Target, an AMP-binding protein from Amycolatopsis sp. FDAARGOS 1241 (possibly a single domain): MTTLNTVPELFESIVARCGATPAVVDARSTLEYGDLNTTVNRLARRLIAEGVGPDSIVAVAVPKSNDLIVTMLAVLKAGGAYLPLDPAYPAERLSFMLSETRPALLVRTSTVDIFQMSLARVWRAAQPAG

Starting binder, a 125-residue nanobody (VHH): QVQLVESGGGSVQAGGSLRLSCVASGDVSRIFYYGWFRQAPGKEREGVAALRTKYGNTRYADSVKGRFTVSLDNAKNTVYLQMNSLKPEDTALYYCAAGDLALSGVLEPGYYDYWGQGTQVTVSA

Modelled complex:
Amino acid sequence: MTTLNTVPELFESIVARCGATPAVVDARSTLEYGDLNTTVNRLARRLIAEGVGPDSIVAVAVPKSNDLIVTMLAVLKAGGAYLPLDPAYPAERLSFMLSETRPALLVRTSTVDIFQMSLARVWRAAQPAG
Amino acid sequence: QVQLVESGGGSVQAGGSLRLSCVASGDVSRIFYYGWFRQAPGKEREGVAALRTKYGNTRYADSVKGRFTVSLDNAKNTVYLQMNSLKPEDTALYYCAAGDLALSGVLEPGYYDYWGQGTQVTVSA
Repeated sequence: MTTLNTVPELFESIVARCGATPAVVDARSTLEYGDLNTTVNRLARRLIAEGVGPDSIVAVAVPKSNDLIVTMLAVLKAGGAYLPLDPAYPAERLSFMLSETRPALLVRTSTVDIFQMSLARVWRAAQPAG
Repeated sequence: QVQLVESGGGSVQAGGSLRLSCVASGDVSRIFYYGWFRQAPGKEREGVAALRTKYGNTRYADSVKGRFTVSLDNAKNTVYLQMNSLKPEDTALYYCAAGDLALSGVLEPGYYDYWGQGTQVTVSA
């Protein structure tokens, strides 16, 4: 008997059974479990290449969307922990949260800022995408 | 891994039509989205149209809705941009792009991994 205890492990078991089943839906897209897993794995590999691993905190400032789910799963698959940030928060509040936790990386949905390596640059760019 | 080659650009008078083509080769099975982008002199590159390969869903910039149509011929791995009712402000270098992450920002250039070299479209008054 195998015990499945992590979110990535549970997710992989669902993908194995239900790959062609719709998994997430937002205003812009529907992703089946297979496509979701493929995208999550590709993003996780990029996060690992940026240095994300078991002791990494990844700040995630992504509006509620399929992209948020992809990002959170990818952080978990990379072995990191995500810190959810509401992109609508005032910049000073985001800056305080970032200074307190000092994450290794920020992920945003801006076309230029999906991956940010510098914490200083991260808080300045924390305005919500329009 | 994925190569994109645009063609079909040229000069046309306002009100005319052009059809751009983009042939994709290499590991095309990994592509979730094709996109068309354009860059006019002195302006930033902007998204024009995008197509999801699996379901054929499309997105268009407001400035081209009703005039431009993006389509995909899977048998030829060729993406088309049919441009009708062209205006001088459509003058730009047009790029084909492909992305291998199924993310929502399909009109944003940062979501695309593979790019063609572009084809020029010039619309005279």

Residues are numbered sequentially along each chain, not by an antibody scheme. All structures and effects on binding described here are computed estimates, and none was measured.

The site comprised a helical face of the target (including Asp35, Thr38, Thr39, Arg42, Arg46, Asp67 and Val70) and neighboring strands and loops (including Asp26, Arg28, Glu32 and Thr109). At the start, the binder's CDR1 lay against Asp35, Thr38 and Arg42, and CDR2 formed salt bridges with Glu32 and Asp35. CDR3 stretched from Arg42 and Arg46 to Asp67 and Arg28. Each candidate was made by mutating the incumbent, the best binder up to that point, and was compared with it.

## Candidate 1: Y111K

Y111K, in CDR3, ranked better and became the incumbent. Tyr111 had only grazed the target's Asp67 and Thr109, whereas Lys111 formed a salt bridge with Asp67 and packed against Thr109. The pose shifted, and the binder's Ser104 gained a hydrogen bond to the target's Asp26. A flexible, positive side chain probably suited this acidic spot better than a loosely placed ring.

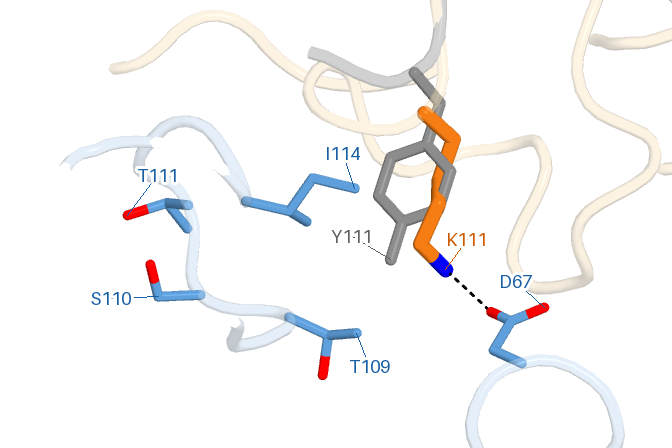
Y111K beside Asp67, Thr109 and Ile114, with the old side chain in gray, the new one in orange and target residues in blue. These views use one predicted model apiece and draw its polar contacts as dashes; the text goes by what most predictions agree on, which may be fewer bonds.

## Candidate 2: R30K

R30K, in CDR1, was strongly disfavored by the calculation. Arg30 had hydrogen-bonded through its backbone to the target's Arg42 and packed against it despite their like charges. With lysine, no reliable complex was predicted. Arginines can stack through their flat guanidinium groups, so lysine may have kept the repulsion while losing the compensating fit.

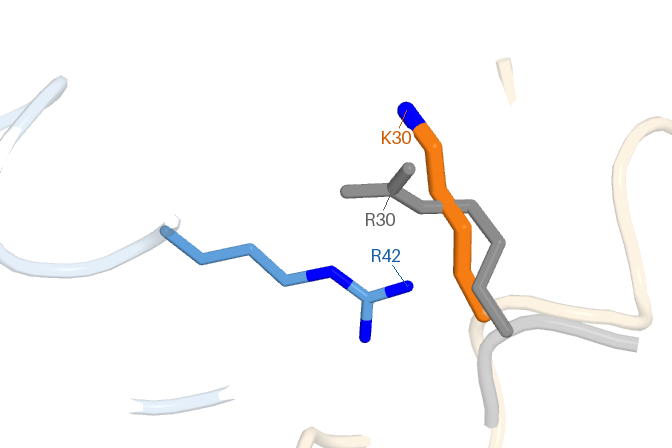
R30K overlaid on the incumbent's pose, beside the target's Arg42.

## Candidate 3: K54I + Y55F + L103F

K54I + Y55F + L103F ranked far worse, and its placement was uncertain. In CDR2, Lys54 had formed salt bridges with the target's Glu32 and Asp35, and Tyr55 had hydrogen-bonded to Glu32. In CDR3, Leu103 had rested on the target's Asp67 and Val70. The mutations removed a charge and a hydroxyl facing acidic residues and enlarged a packed side chain. Any of these could have been responsible.

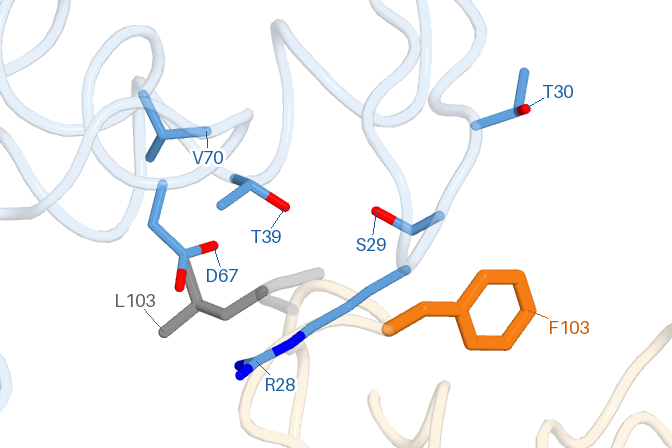
L103F overlaid on the incumbent's pose, near the target's Thr39, Asp67 and Val70.

## Candidate 4: F32S + A102I + S104Y

For F32S + A102I + S104Y, the predicted effect was strongly negative, with no dependable pose. Phe32 in CDR1 had covered the target's Asp35 and Thr38. In CDR3, the backbone of Ala102 had hydrogen-bonded to the target's Thr39, while Ser104 had bonded to Asp26 and, through its backbone, to Asp67. Lost aromatic packing and crowding of a closely held loop were both plausible causes, and they could not be separated.

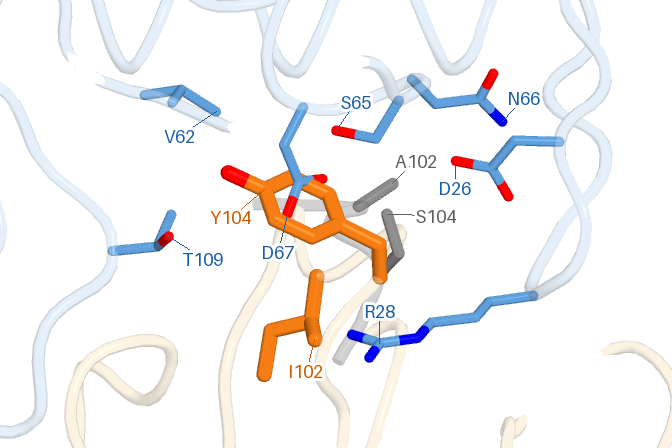
S104Y and A102I overlaid on the incumbent's pose, near the target's Asp26, Arg28 and Asp67.

## Candidate 5: S104E

S104E underperformed badly in silico and could not be placed with confidence. It replaced the small hydroxyl that had bonded to the target's Asp26 with a longer, negative side chain, close to Asp67 as well. Charge repulsion, extra bulk or both could explain the result. Bulk would also fit the tyrosine in candidate 4.

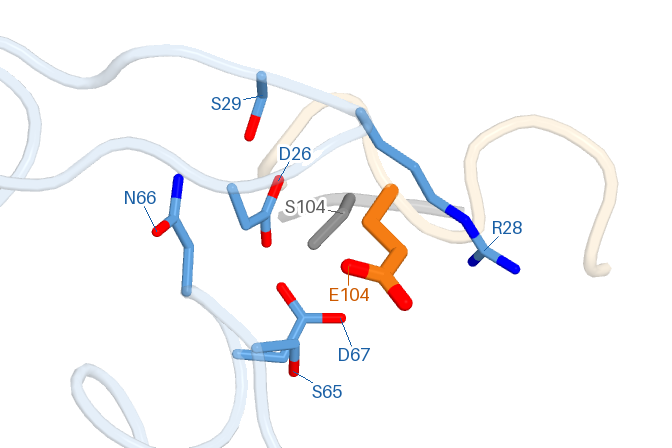
S104E overlaid on the incumbent's pose, near the target's Asp26, Arg28 and Asp67.

## Candidate 6: L103D

The calculation heavily disfavored L103D and gave no trustworthy pose. Leu103 had presented a nonpolar surface to the target's Val70 and Asp67. Aspartate probably packed less well and brought a negative charge next to another.

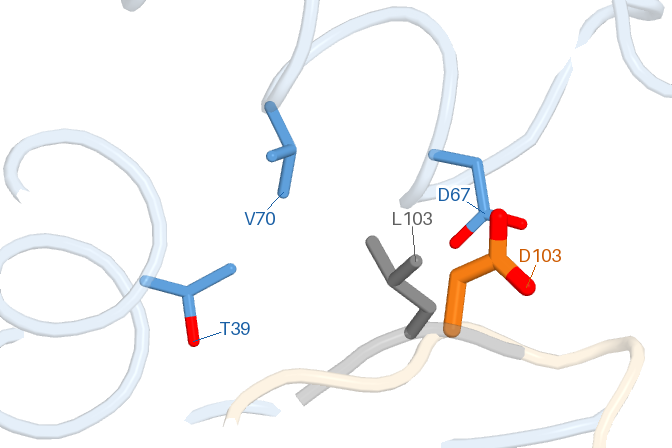
L103D overlaid on the incumbent's pose, near the target's Thr39, Asp67 and Val70.

## Candidate 7: L103H

L103H also ranked far below the incumbent, leaving the binding mode unresolved. Histidine is mostly uncharged at neutral pH, so repulsion from the target's Asp67 could not account for every loss at this position. A flat, polar ring was probably a poor substitute for leucine against Asp67 and Val70.

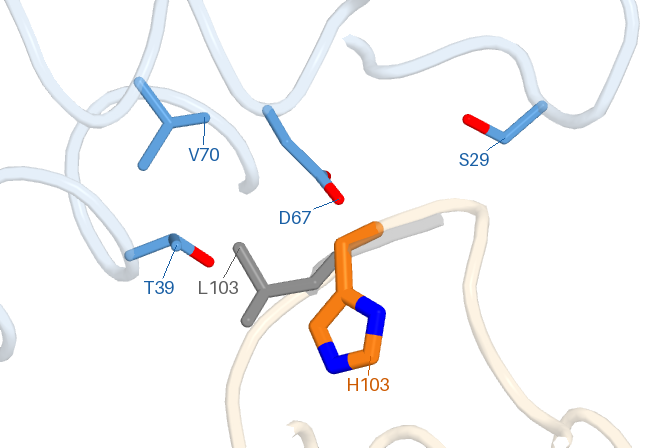
L103H overlaid on the incumbent's pose, near the target's Thr39, Asp67 and Val70.

## Candidate 8: K54R + R59P + Y112V

K54R + R59P + Y112V outperformed the incumbent in silico and replaced it, retaining Y111K. In CDR2, Lys54 had paired with the target's Glu32 and Asp35. Arg54 gave up the Glu32 salt bridge but kept the one to Asp35 and also packed on that residue. Arg59 had sat near the target's like-charged Arg28, whereas Pro59 made no persistent contact. Neither tyrosine nor valine at CDR3 position 112 steadily touched the target.

The binder's Tyr55 also rearranged, exchanging its earlier hydrogen bond with Glu32 for bonds to that residue's backbone and to Asp35, and packing on Glu32. The binder's Leu103 lost contact with Val70. A closer fit around Asp35 and relief of repulsion near Arg28 may both have helped, but no single mutation could be credited.

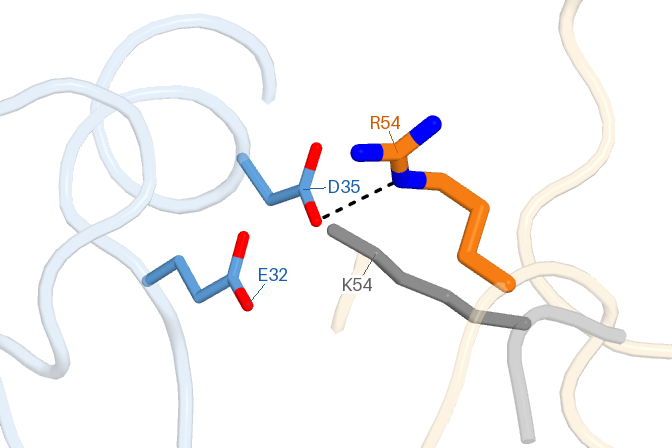
K54R beside the target's Glu32 and Asp35.

## Candidate 9: P109K

P109K ranked about level with the incumbent and was not carried forward. Neither proline nor lysine at this CDR3 position made lasting contact with the target, so the added charge apparently found no partner.

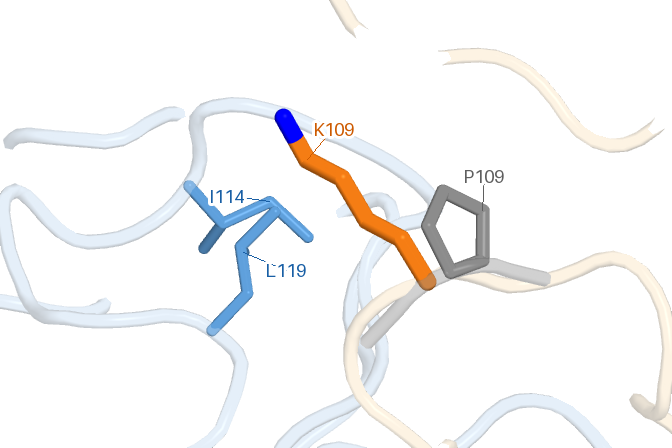
P109K near the target's Ile114 and Leu119.

## Candidate 10: D100A

The predicted effect of D100A, in CDR3, was sharply negative, and no convincing pose emerged. Asp100 had formed a salt bridge with the target's Arg46 and a backbone hydrogen bond with Arg42. Alanine could in principle keep the backbone bond, which pointed to the carboxylate facing this basic patch as the important loss.

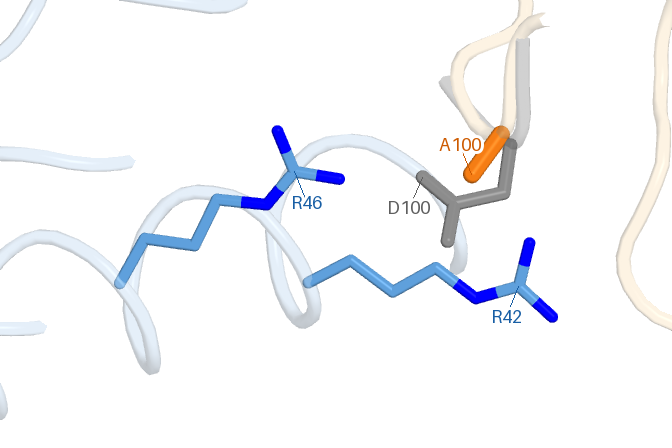
D100A overlaid on the incumbent's pose, beside the target's Arg42 and Arg46.

## Candidate 11: R52K + E108L + G110L

R52K + E108L + G110L ranked much worse and lacked a well-defined pose. By this stage, Arg52 in CDR2 only brushed the target's Arg28 and Ser29. In CDR3, Glu108 formed a salt bridge with Arg28, and Gly110 lightly touched the target's Ile114 and Phe115. Leucine could not maintain that salt bridge, and replacing glycine may have strained the loop, but the individual effects remained unknown.

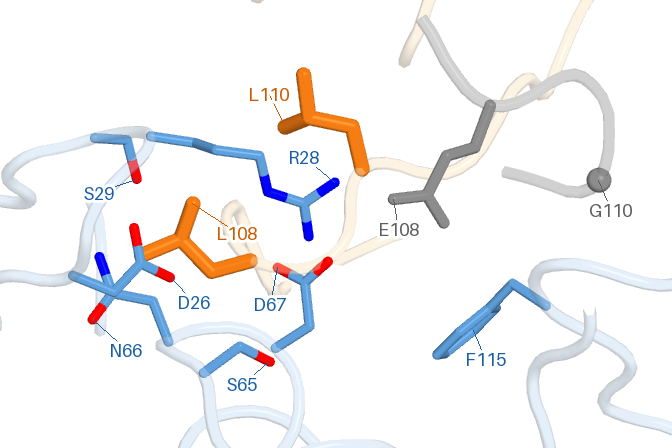
E108L and G110L overlaid on the incumbent's pose, near the target's Arg28, Asp67 and Phe115.

## Candidate 12: R30L

R30L fell far short of the incumbent in silico, with no credible placement. Leucine removed the like charge beside the target's Arg42, yet this brought no benefit. Together with R30K, the result suggested that neither positive charge nor nonpolar bulk could replace the particular way Arg30 packed on Arg42.

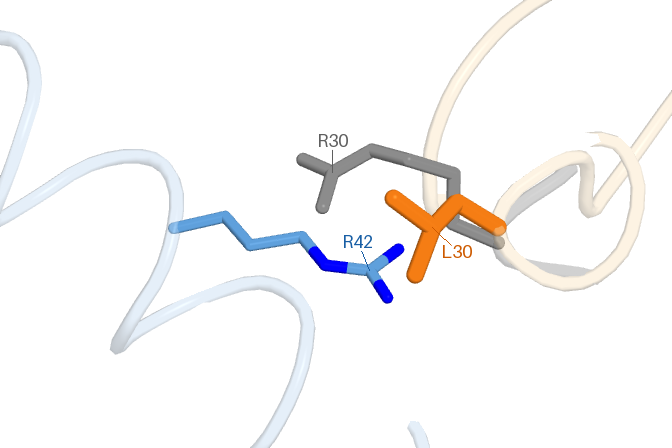
R30L overlaid on the incumbent's pose, beside the target's Arg42.

## Candidate 13: F32I + Y55N + D100E

F32I + Y55N + D100E was strongly disfavored, and the predicted complex was unreliable. The mutations removed the Phe32 ring from the target's Asp35 and Thr38, and the Tyr55 ring and hydroxyl from Glu32 and Asp35. They also lengthened the acidic side chain paired with the target's Arg46. Shape and reach may have mattered at each position, although the combination did not show which was limiting.

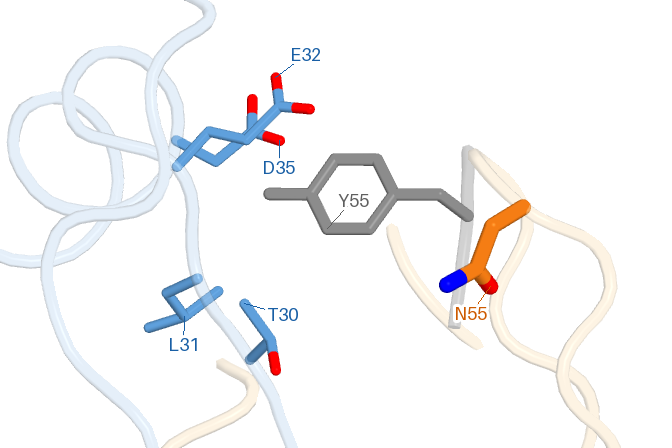
Y55N overlaid on the incumbent's pose, near the target's Leu31, Glu32 and Asp35.

## Candidate 14: L103R

L103R ranked far worse, without a settled pose. In this incumbent, Leu103 packed on the target's Asp67. Arginine offered a complementary charge, but its length and polarity probably did not suit the space, and the binder's Lys111 already paired with that aspartate.

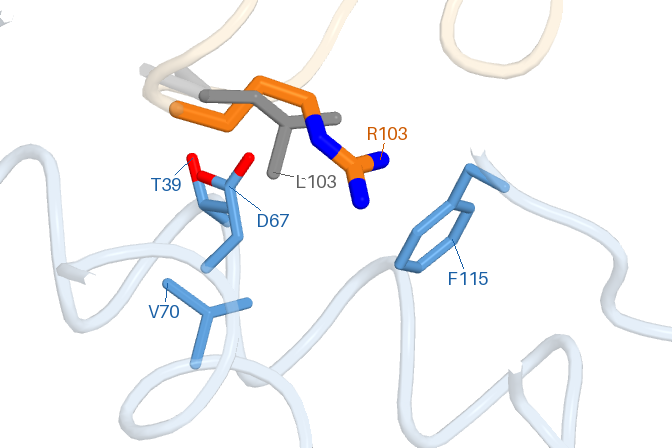
L103R overlaid on the incumbent's pose, near the target's Thr39, Asp67, Val70 and Phe115.

## Candidate 15: L103V

L103V likewise underperformed by a wide margin, and its pose was uncertain. Valine is nonpolar like leucine, but it is shorter and branches closer to the backbone. The series at position 103 therefore suggested a need for leucine's particular shape, although its modest contact with the target's Asp67 did not fully explain such sensitivity.

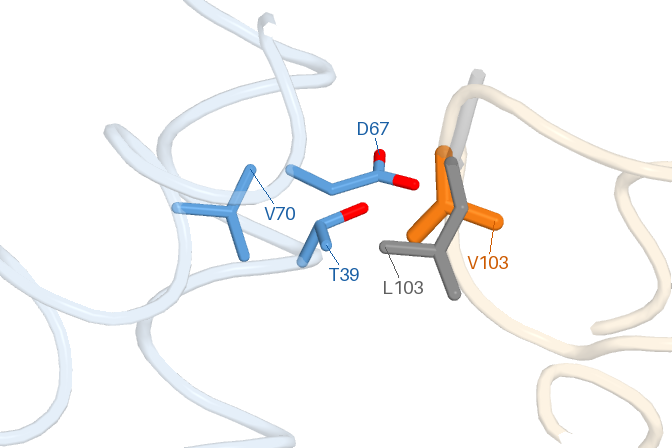
L103V overlaid on the incumbent's pose, near the target's Thr39, Asp67 and Val70.

## Final design and preferences of the site

The best design was candidate 8, carrying K54R + R59P + Y111K + Y112V. It ranked far better than the starting nanobody, and its interface was predicted with confidence.

Final sequence: QVQLVESGGGSVQAGGSLRLSCVASGDVSRIFYYGWFRQAPGKEREGVAALRTRYGNTPYADSVKGRFTVSLDNAKNTVYLQMNSLKPEDTALYYCAAGDLALSGVLEPGKVDYWGQGTQVTVSA

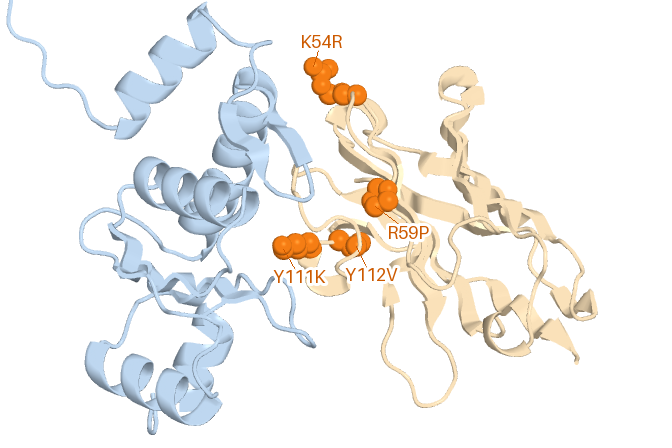
The final complex, with the target in pale blue, the binder in pale orange and side chains that differ from the start as orange spheres.

The predictions favored a CDR3 that matched the target's charges: Asp100 and Asp113 toward Arg46, Glu108 toward Arg28, and Lys111 toward Asp67. Single mutations supported Asp100 and Lys111. Between these charged anchors, the binder's Leu101 packed on Thr39, Arg42 and Arg46, while the backbones of its Ala102, Ser104 and Gly105 held Thr39 and Asp67. Position 103 favored leucine over every alternative tried, and position 104 appeared to need a small hydrogen-bonding side chain facing the target's Asp26.

In CDR1, the calculation favored arginine at position 30 against the target's Arg42, despite the like charge. The best design also had Phe32 over the target's Asp35 and Thr38, Arg54 and Tyr55 at the acidic Glu32 and Asp35 patch, and no positive charge at position 59 near Arg28. Those choices were tested only in combinations and were less certain.

The changes to avoid, according to the predictions, were removing the acid at position 100, adding one at 103 or 104, and replacing Arg30 or Leu103 even with chemically similar residues. Adding a charge with no partner, as at binder position 109, brought no predicted gain.